# Editing a minibinder against a YwqK family antitoxin

The target is a YwqK family antitoxin from a Bacillota toxin-antitoxin system, possibly a single domain of it. Its binding site spans strands, loops and a helix near the C-terminus, mixing aromatic and charged side chains.

Target sequence: MEQEKILTKEEVMEIGLCFDGDIVSYGGEYGQQVCRISEEGVEEPVAGVIFELYENQKLNYYCYYDCGISNGQYVCFYENGNIKNISYMHKGTRHGKSLQYYEDGKKKSESSYKYGFCESFIEWDDKGILVKEQTEPTEFDKKMIEKYENYEE

Starting binder, 70 residues with three helices: GVIEVPENMPKMDFEEAQETAREILEELDELYEKDPEKTKEVAKELLKEAKELGVKNPEVYRYLVFVIEQ

Folding the sequences together gives this model.
């Protein structure tokens, strides 16, 4: 498993584009793409890092986009700057490993997703005691994974 | 029941919004089993609602498009 680099706020600010709900906002045929929108209303789907800041100007999250759709690493942070969640997006849905942390940096959960549906999930409380475990998809998630695989071919 | 995009969805954190998106899809899937064409129309209306509300969650949009394109 290759190790993905987590960008610092400084790196995100240097290379990323801030989602402001105005110039950078939703567009596309169904409103499903993040686009850069000109004063004339011309929509251009974004590629690269998109981020938002908390009101206190600390990094809230960043995510990689391709053709206006989330695709690649998604990282969100607590207001104290600690990592809250690391996930991976594939064409707009979670796909692959997801890690969650408590505010103090202790691991909260590890999970695996396919098309946004949970394949497996394990969670610990803030003392490290196992509190939840799911070793296979639910019946609904299994059905949807199968449907989605046929949809994507 | 009435399938709708919650008005507070734009303010949800990432995990909460993702679970809400999954719940919407589950309701649509149940309706699809009974009436696929009505479900596609409902999904189109939900897309309009999500955009009007300013929902940022990518999974809800992807799932709604998936339903429409079935």
């Amino acid at each position: 498993m290759e190790q993905e680099k987590i960008l610092t706020k400084e790196e995100v600010m240097e290379i990323g584009l801030c989602f402001d709900g105005d110039i950078v906002s939703y567009g596309g045929e169904y409103g499903q793409q993040v686009c850069r929108i000109s004063e004339e209303g011309v929509e251009e789907p974004v590629a690269g890092v998109i981020f938002e800041l908390y009101e206190n100007q600390k990094l809230n999250y960043y995510c990689y986009y391709d053709c206006g759709i989330s695709n690649g690493q998604y990282v969100c942070f607590y207001e104290n700057g600690n990592i809250k969640n690391i996930s991976y997006m594939h064409k707009g849905t979670r796909h692959g490993k997801s890690l969650q942390y408590y505010e103090d940096g202790k691991k909260k959960s590890e999970s695996s997703y396919k098309y946004g549906f949970c394949e497996s999930f394990i969670e610990w409380d803030d003392k490290g005691i196992l509190v939840k475990e799911q070793t296979e998809p639910t019946e609904f998630d299994k059905k949807m994974i199968e449907k989605y695989e046929n949809y994507e071919e | 029941g009435v399938i709708e995009v919650p008005e507070n969805m734009p303010k949800m954190d990432f995990e909460e919004a993702q679970e809400t998106a999954r719940e919407i899809l589950e309701e649509l899937d149940e309706l699809y089993e009974k009436d696929p064409e009505k479900t596609k129309e409902v999904a189109k209306e939900l897309l309009k609602e999500a955009k009007e509300l300013g929902v940022k969650n990518p999974e809800v949009y992807r799932y709604l498009v998936f339903v429409i394109e079935q």

All structures and binding effects here come from computational prediction, not laboratory measurement. Each trial edits the reference, meaning the best design so far, and is compared with it. Edited residues belong to the binder, and the partners they contact belong to the target.

## Trial 1: valine in place of Lys56, tryptophan in place of Val65

Problem: Loop residue Lys56 touches Phe19 and forms a salt bridge with Glu52, while Val65 in helix 3 meets Tyr30 and Gln32. How do these hydrophobic replacements fare?

Solution: The design underperforms in silico. The pose shifts, with Val56 against Tyr26 and Trp65 against only Tyr30. The lost salt bridge may contribute.

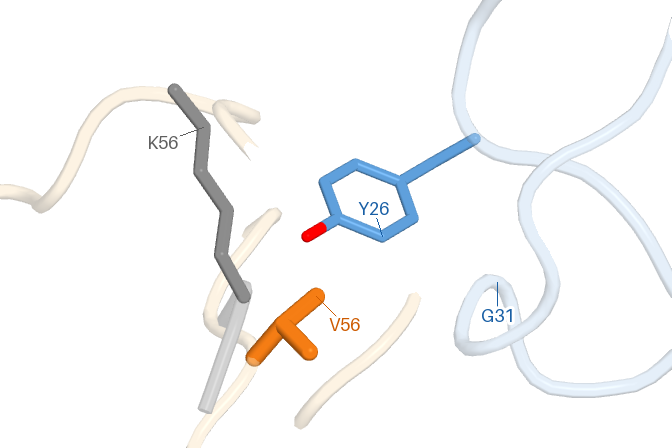
Valine in place of Lys56 near target Tyr26 and Gly31, with the old binder overlaid on the new pose (old side chain gray, new orange, target blue). Dashes in these pictures mark polar contacts in a single prediction; the description keeps to bonds found in a majority of the models.

## Trial 2: lysine in place of Asp13, asparagine in place of Asp29

Problem: Loop residue Asp13 pairs with Lys84. Asp29 in helix 1 pairs with Lys143 and Lys147 and touches Phe140. What follows from changing both charges?

Solution: Predicted binding is weaker, and the binder moves. Lys13 has no steady partner, while Asn29 keeps Phe140 and hydrogen-bonds to Lys147. These target lysines probably prefer acidic neighbors.

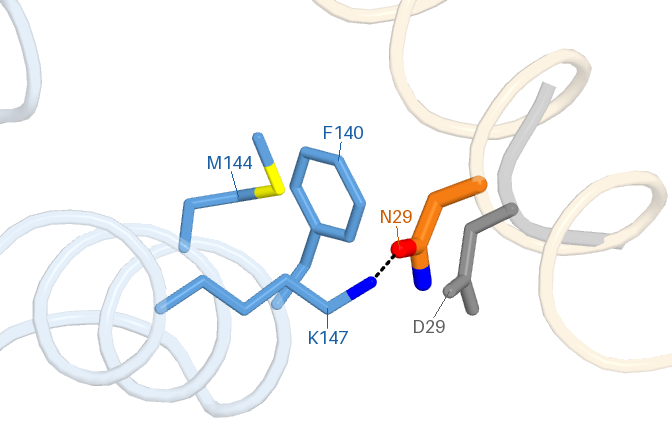
Asparagine in place of Asp29, overlaid on the new pose, near target Phe140, Met144 and Lys147.

## Trial 3: valine in place of Glu15, histidine in place of Phe66

Problem: Glu15 in helix 1 hydrogen-bonds to Asn85 and Gln100. Phe66 in helix 3 lies against Met144, Lys147, Tyr148 and Tyr151. What do these edits do?

Solution: The design comes out far behind in the prediction. No reliable pose emerges, so its contacts cannot explain the result.

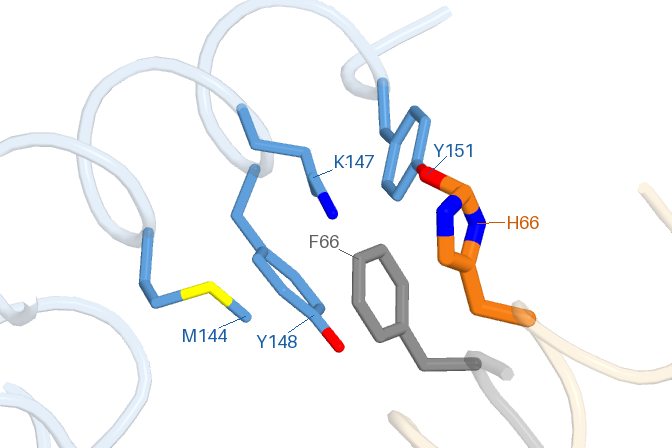
Histidine in place of Phe66, with target Met144, Lys147, Tyr148 and Tyr151.

## Trial 4: isoleucine in place of Val55, arginines in place of Glu59 and Tyr61

Problem: Loop residue Val55 grazes Tyr26. In helix 3, Glu59 grips the Gly92–Arg94 loop, including a salt bridge to Arg94, and Tyr61 touches Gln32. How does added positive charge fare?

Solution: The edits are predicted to weaken binding. In a shifted pose, Ile55 lacks steady contact, Arg59 turns to Gly116 and Phe117, and Arg61 reaches Tyr26 and Gly31. Losing the Arg94 pairing is a plausible cost.

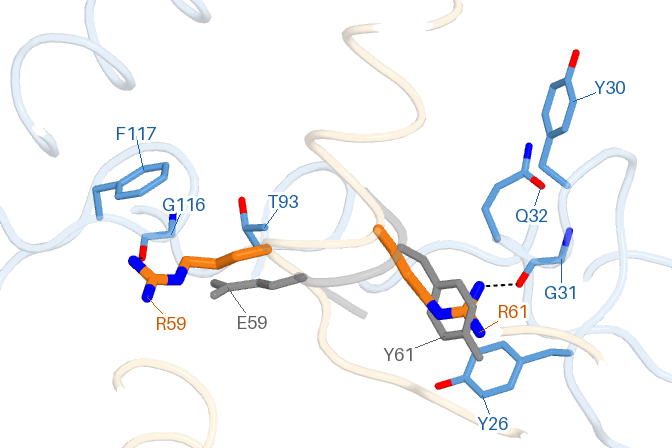
Arginines in place of Glu59 and Tyr61, with target Tyr26, Gly31, Gly116 and Phe117.

## Trial 5: alanine in place of Leu25, lysine in place of Glu26

Problem: In helix 1, Leu25 touches Phe117 and Met144, and Glu26 touches Phe140. What comes of shrinking one and reversing the other's charge?

Solution: The design outperforms in silico and becomes the reference, carrying both edits forward. Ala25 keeps Phe117, Lys26 keeps Phe140, and binder Asp29 now meets Met144. A smaller side chain may let the helix settle closer, though neither edit is tested alone.

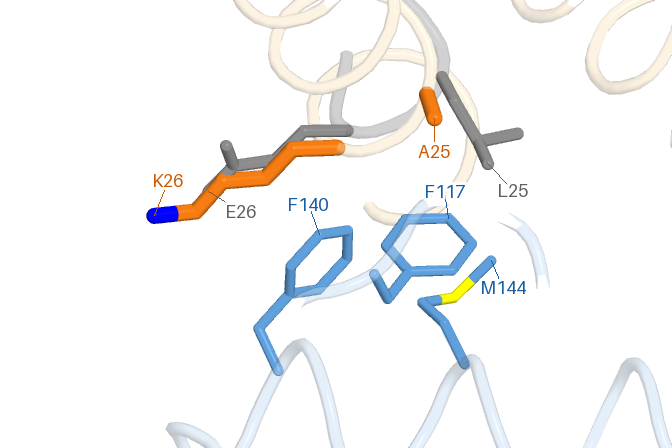
Alanine in place of Leu25 and lysine in place of Glu26, with target Phe117, Phe140 and Met144.

## Trial 6: tryptophan in place of Tyr63, isoleucine in place of Val65

Problem: Tyr63 in helix 3 sits against Thr93, Phe117 and Tyr148, hydrogen-bonding to the backbone of Tyr115 and Gly116. Val65 touches Tyr30. How do larger side chains fare?

Solution: Predicted binding is weaker. Ile65 adds Gln32, but Trp63 loses Thr93 and the hydrogen bonds, suggesting that bulk cannot replace tyrosine's fit.

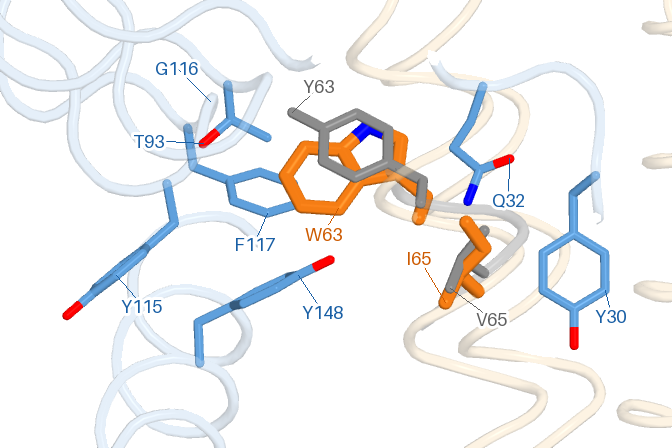
Tryptophan in place of Tyr63 and isoleucine in place of Val65, with target Tyr30, Gln32, Phe117 and Tyr148.

## Trial 7: glutamate in place of Tyr61, valine in place of Tyr63

Problem: Tyr61 rests on Gln32, and Tyr63 occupies the pocket lined by Thr93, Phe117 and Tyr148. What happens without these rings?

Solution: The design underperforms badly in silico. Glu61 only brushes Gln32, and Val63 scarcely reaches Tyr148. Lost packing is the likely cause.

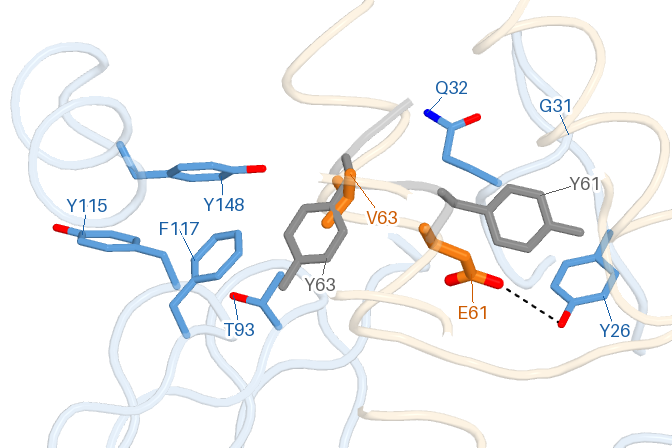
Glutamate in place of Tyr61 and valine in place of Tyr63, with target Gln32, Phe117 and Tyr148.

## Trial 8: tryptophan in place of Val55, asparagine in place of Phe66

Problem: Val55 makes a backbone hydrogen bond with Tyr26, and Phe66 touches Lys147, Tyr148 and Tyr151. What does moving aromatic bulk to the loop do?

Solution: The pair comes out behind in the prediction. Trp55 adds no contact. Asn66 hydrogen-bonds to Tyr151 but loses Lys147, and probably covers this patch less well.

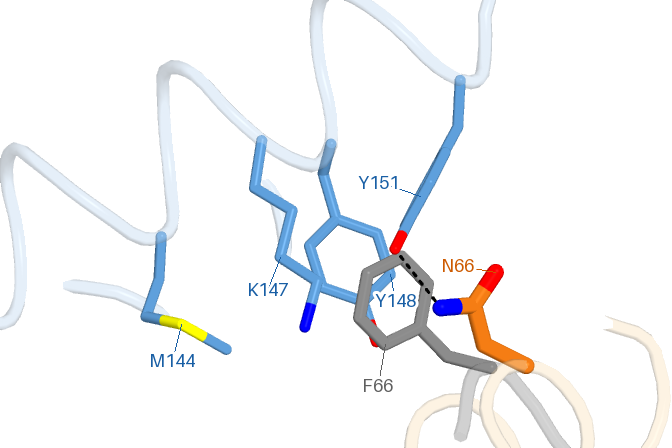
Asparagine in place of Phe66, with target Lys147, Tyr148 and Tyr151.

## Trial 9: aspartate in place of Glu33, lysine in place of Tyr61, leucine in place of Tyr63

Problem: Glu33 in helix 1 pairs with Lys143, Tyr61 touches Gln32, and Tyr63 fills its pocket. How does this combination compare?

Solution: Predicted binding is much weaker. Asp33 keeps the salt bridge, and Lys61 retains Gln32 while bonding to the Gly31 backbone. Leu63 hardly touches Tyr148, making the vacated pocket a leading suspect.

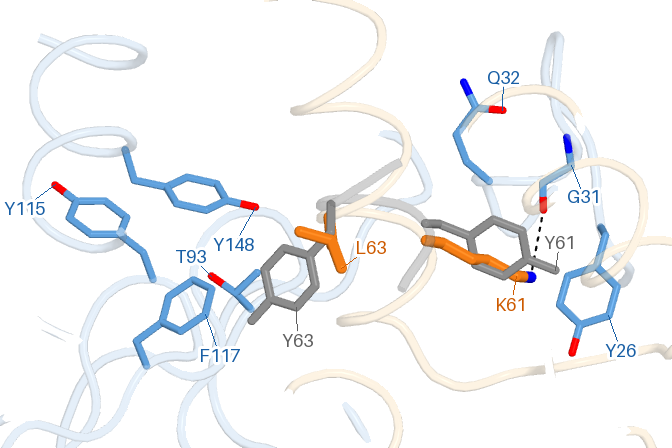
Lysine in place of Tyr61 and leucine in place of Tyr63, with target Gly31, Gln32 and Tyr148.

## Trial 10: methionine in place of Glu59, tryptophan in place of Tyr63, isoleucine in place of Phe66

Problem: Along helix 3, Glu59 pairs with Arg94, Tyr63 touches Thr93, Phe117 and Tyr148, and Phe66 spans Lys147, Tyr148 and Tyr151. How does a more hydrophobic face perform?

Solution: It underperforms in silico. Met59 gives up Arg94, Ile66 gives up Lys147, and Trp63 loses Thr93 despite bonding to the Tyr115 backbone. Any of these losses could matter.

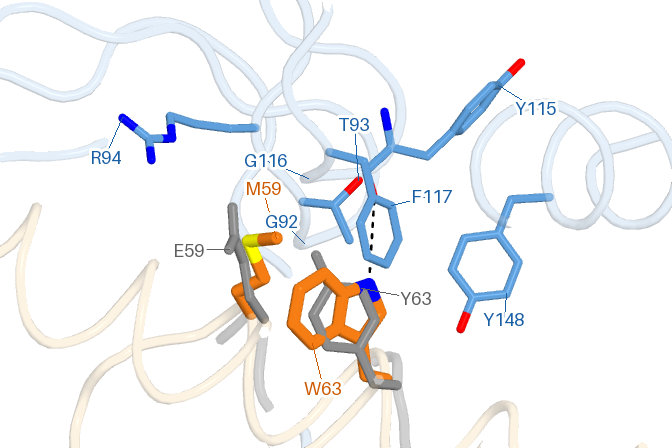
Methionine in place of Glu59 and tryptophan in place of Tyr63, with target Thr93, Arg94, Tyr115 and Phe117.

## Trial 11: glutamine in place of Glu15, arginine in place of Lys26, valine in place of Ile68

Problem: Glu15 hydrogen-bonds to Gln100, Lys26 touches Phe140, and Ile68 in helix 3 touches Tyr30. What do conservative edits bring?

Solution: They are predicted to weaken binding. All three positions keep their partners, although binder Phe66 loses Lys147. The contacts offer no clear explanation.

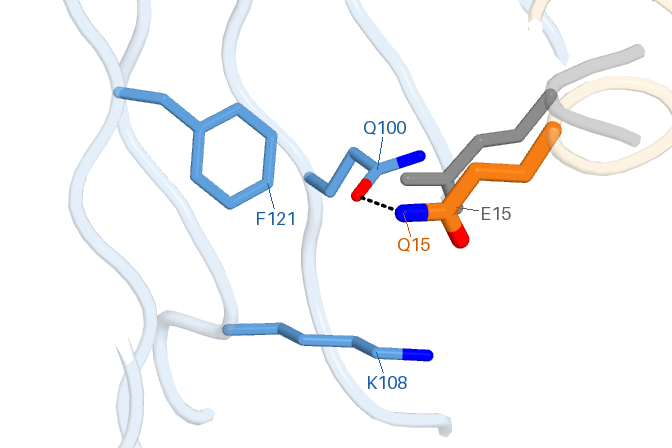
Glutamine in place of Glu15, with target Gln100, Lys108 and Phe121.

## Trial 12: lysine in place of Glu15, alanine in place of Val65

Problem: Glu15 bonds to Gln100, and Val65 rests on Tyr30. What do a reversed charge and a smaller side chain do?

Solution: The design comes out behind in the prediction. Lys15 touches Gln100 without the hydrogen bond, and Ala65 trades Tyr30 for Gln32. Position 15 may prefer an acid, with target Arg94 nearby.

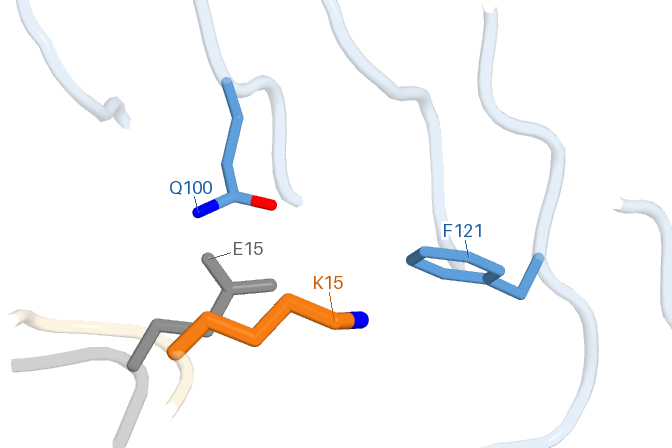
Lysine in place of Glu15, with target Gln100 and Phe121.

## Trial 13: glutamate in place of Asp13, tryptophan in place of Gln18

Problem: Asp13 pairs with Lys84, and Gln18 in helix 1 touches Arg94. How does enlarging both turn out?

Solution: Predicted binding is essentially unchanged, and the reference stays. Trp18 reaches Tyr74, Met89 and Arg94, while Glu13 loses the salt bridge. Gain and loss may cancel.

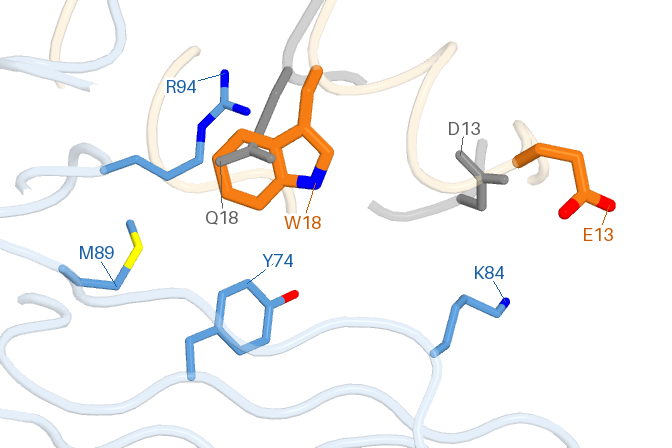
Glutamate in place of Asp13 and tryptophan in place of Gln18, with target Tyr74, Lys84, Met89 and Arg94.

## Trial 14: glutamate in place of Gln18, alanine in place of Pro58, isoleucine in place of Phe66

Problem: Gln18 touches Arg94, loop residue Pro58 touches Gly92, and Phe66 covers Lys147, Tyr148 and Tyr151. What is the net effect?

Solution: The design underperforms in silico. Glu18 gains a salt bridge with Arg94 and Ala58 keeps Gly92, but Ile66 again misses Lys147. The missing ring may outweigh the new charge pair.

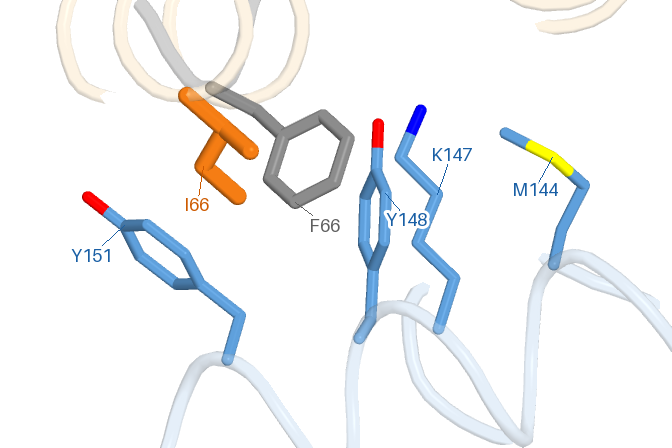
Isoleucine in place of Phe66, with target Lys147, Tyr148 and Tyr151.

## Trial 15: isoleucine in place of Val2, asparagine in place of Pro58, lysine in place of Arg62

Problem: Val2, in the N-terminal loop, has no steady partner, and Pro58 touches Gly92. Arg62 in helix 3 contacts the Lys91 backbone and Thr93 and pairs with Glu152. How do these replacements fare?

Solution: The design comes out far ahead in the prediction, and all three edits enter the reference. Ile2 remains unengaged, Asn58 grazes Gly92, and Lys62 keeps arginine's partners. Binder Asn57 gains a hydrogen bond to Ser70, and binder Lys51 one to the Tyr30 backbone. Removing proline may let the loop adjust, but no edit is isolated.

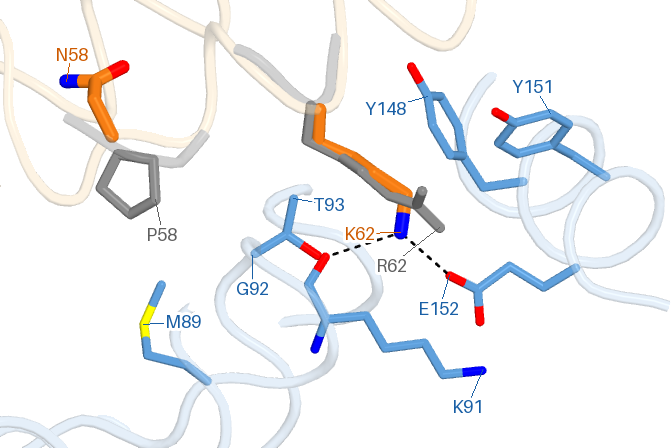
Asparagine in place of Pro58 and lysine in place of Arg62, with target Lys91, Gly92, Thr93 and Glu152.

## Trial 16: valine in place of Tyr63, isoleucine in place of Val65

Problem: Tyr63 fills its pocket and bonds to the Tyr115 backbone, while Val65 touches Tyr30 and Gln32. How does this pair perform?

Solution: Predicted binding is weaker. Ile65 keeps both partners, whereas Val63 only skims Tyr148, pointing to position 63.

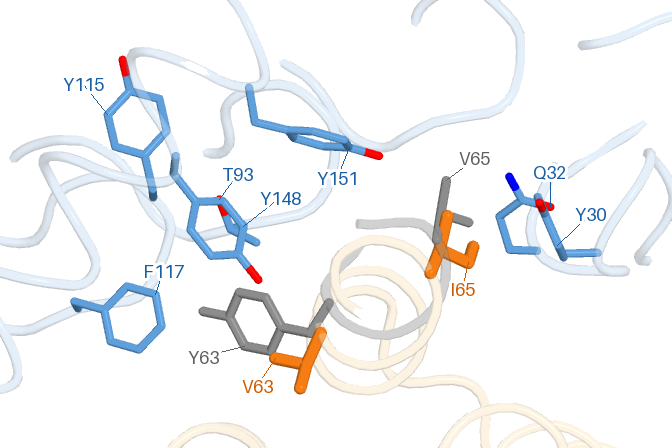
Valine in place of Tyr63 and isoleucine in place of Val65, with target Tyr30, Gln32 and Tyr148.

## Trial 17: glutamine in place of Glu15, serine in place of Glu33, phenylalanine in place of Lys56

Problem: Glu15 now pairs with Arg94 and bonds to Asn85 and Ser98. Glu33 pairs with Lys143, and Lys56 with Asp20 and Glu52. What does neutralizing them do?

Solution: It is predicted to weaken binding sharply. Gln15 holds only Gln100, Ser33 has no steady partner, and Phe56 moves to Tyr30, Gly31 and Gln32. The lost salt bridges probably add up.

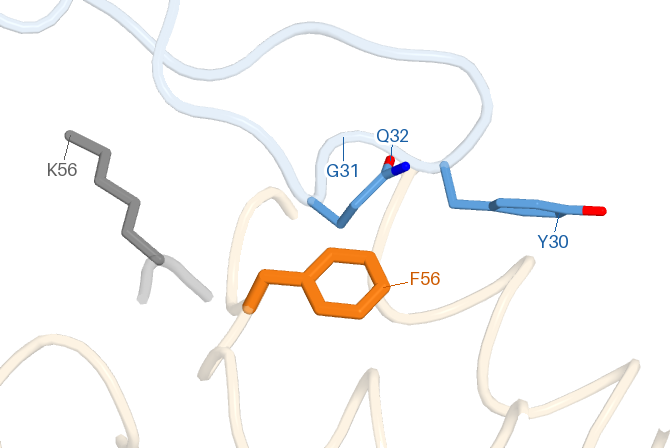
Phenylalanine in place of Lys56, overlaid on the new pose, near target Tyr30, Gly31 and Gln32.

## Trial 18: arginine in place of Glu15, tyrosine in place of Arg22, phenylalanine in place of Asn58

Problem: Glu15 pairs with Arg94, and Asn58 grazes Gly92. Arg22 in helix 1 pairs with Asp141 and contacts Phe117, Thr138 and Phe140. How do these bulky replacements fare?

Solution: The design falls far behind in the prediction. Arg15 turns to Tyr113 and Phe121, and Tyr22 keeps only Phe140. Phe58 adds Tyr74 and Met89, apparently too little to offset the broken polar contacts.

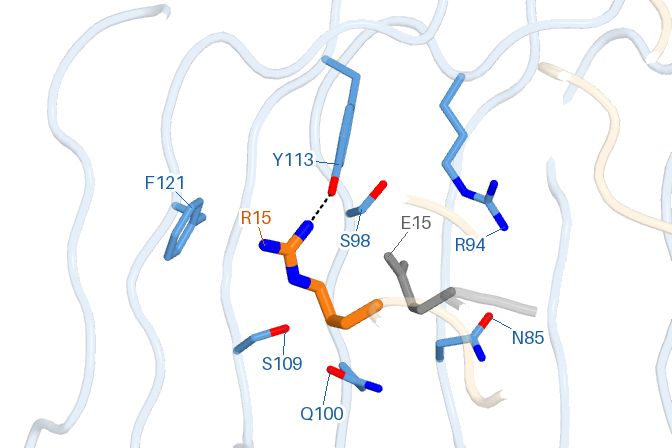
Arginine in place of Glu15, with target Arg94, Tyr113 and Phe121.

## Trial 19: alanine in place of Glu49, valine in place of Tyr63

Problem: Glu49 in helix 2 has no steady partner, while Tyr63 contacts Thr93, Tyr115, Phe117 and Tyr148. What does trimming both do?

Solution: The design underperforms in silico. Ala49 stays off the interface, and Val63 makes only glancing contact with Tyr148. This is the clearest hint that the tyrosine itself matters.

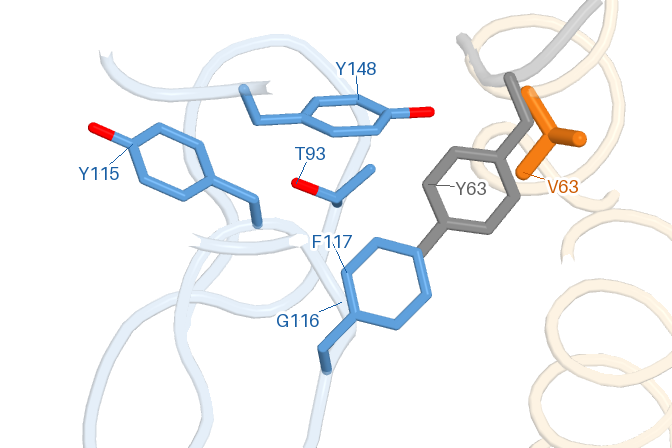
Valine in place of Tyr63, with target Thr93, Tyr115, Phe117 and Tyr148.

## The final design

The best design comes from trial 15 and combines Ile2, Ala25, Lys26, Asn58 and Lys62. It far outperforms the start in silico, with a confidently modelled interface.

Final sequence: GIIEVPENMPKMDFEEAQETAREIAKELDELYEKDPEKTKEVAKELLKEAKELGVKNNEVYKYLVFVIEQ

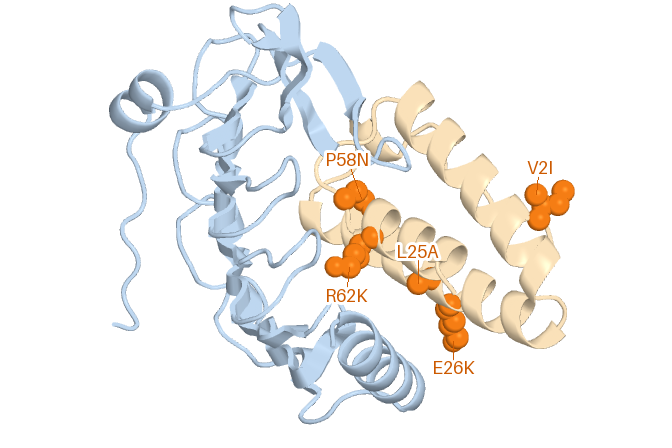
The final complex, with the target pale blue, the binder pale orange and the changed side chains as orange spheres.

## What this target wants

The predictions favor two aromatics on binder helix 3. Tyr63 fills the pocket between target Thr93, Phe117 and Tyr148 and bonds to the Tyr115 backbone, while Phe66 covers target Lys147, Tyr148 and Tyr151. Nearby, Val65 and Ile68 supply modest hydrophobic side chains against target Tyr30.

Around these, the predictions favor matched charges. Binder acids at 13, 15, 29, 33 and 59 face target Lys84, Arg94, Lys143 and Lys147. Binder bases at 22, 56 and 62 face target Asp141, Asp20, Glu52 and Glu152. Alanine at 25 with lysine at 26, and asparagine at 58 with lysine at 62 and isoleucine at 2, are favored as sets.

The predictions argue against replacing binder Tyr61, Tyr63 or Phe66, resizing Val65, or neutralizing or reversing the paired charges, though every such edit comes with others. Extra contacts alone do not guarantee stronger predicted binding.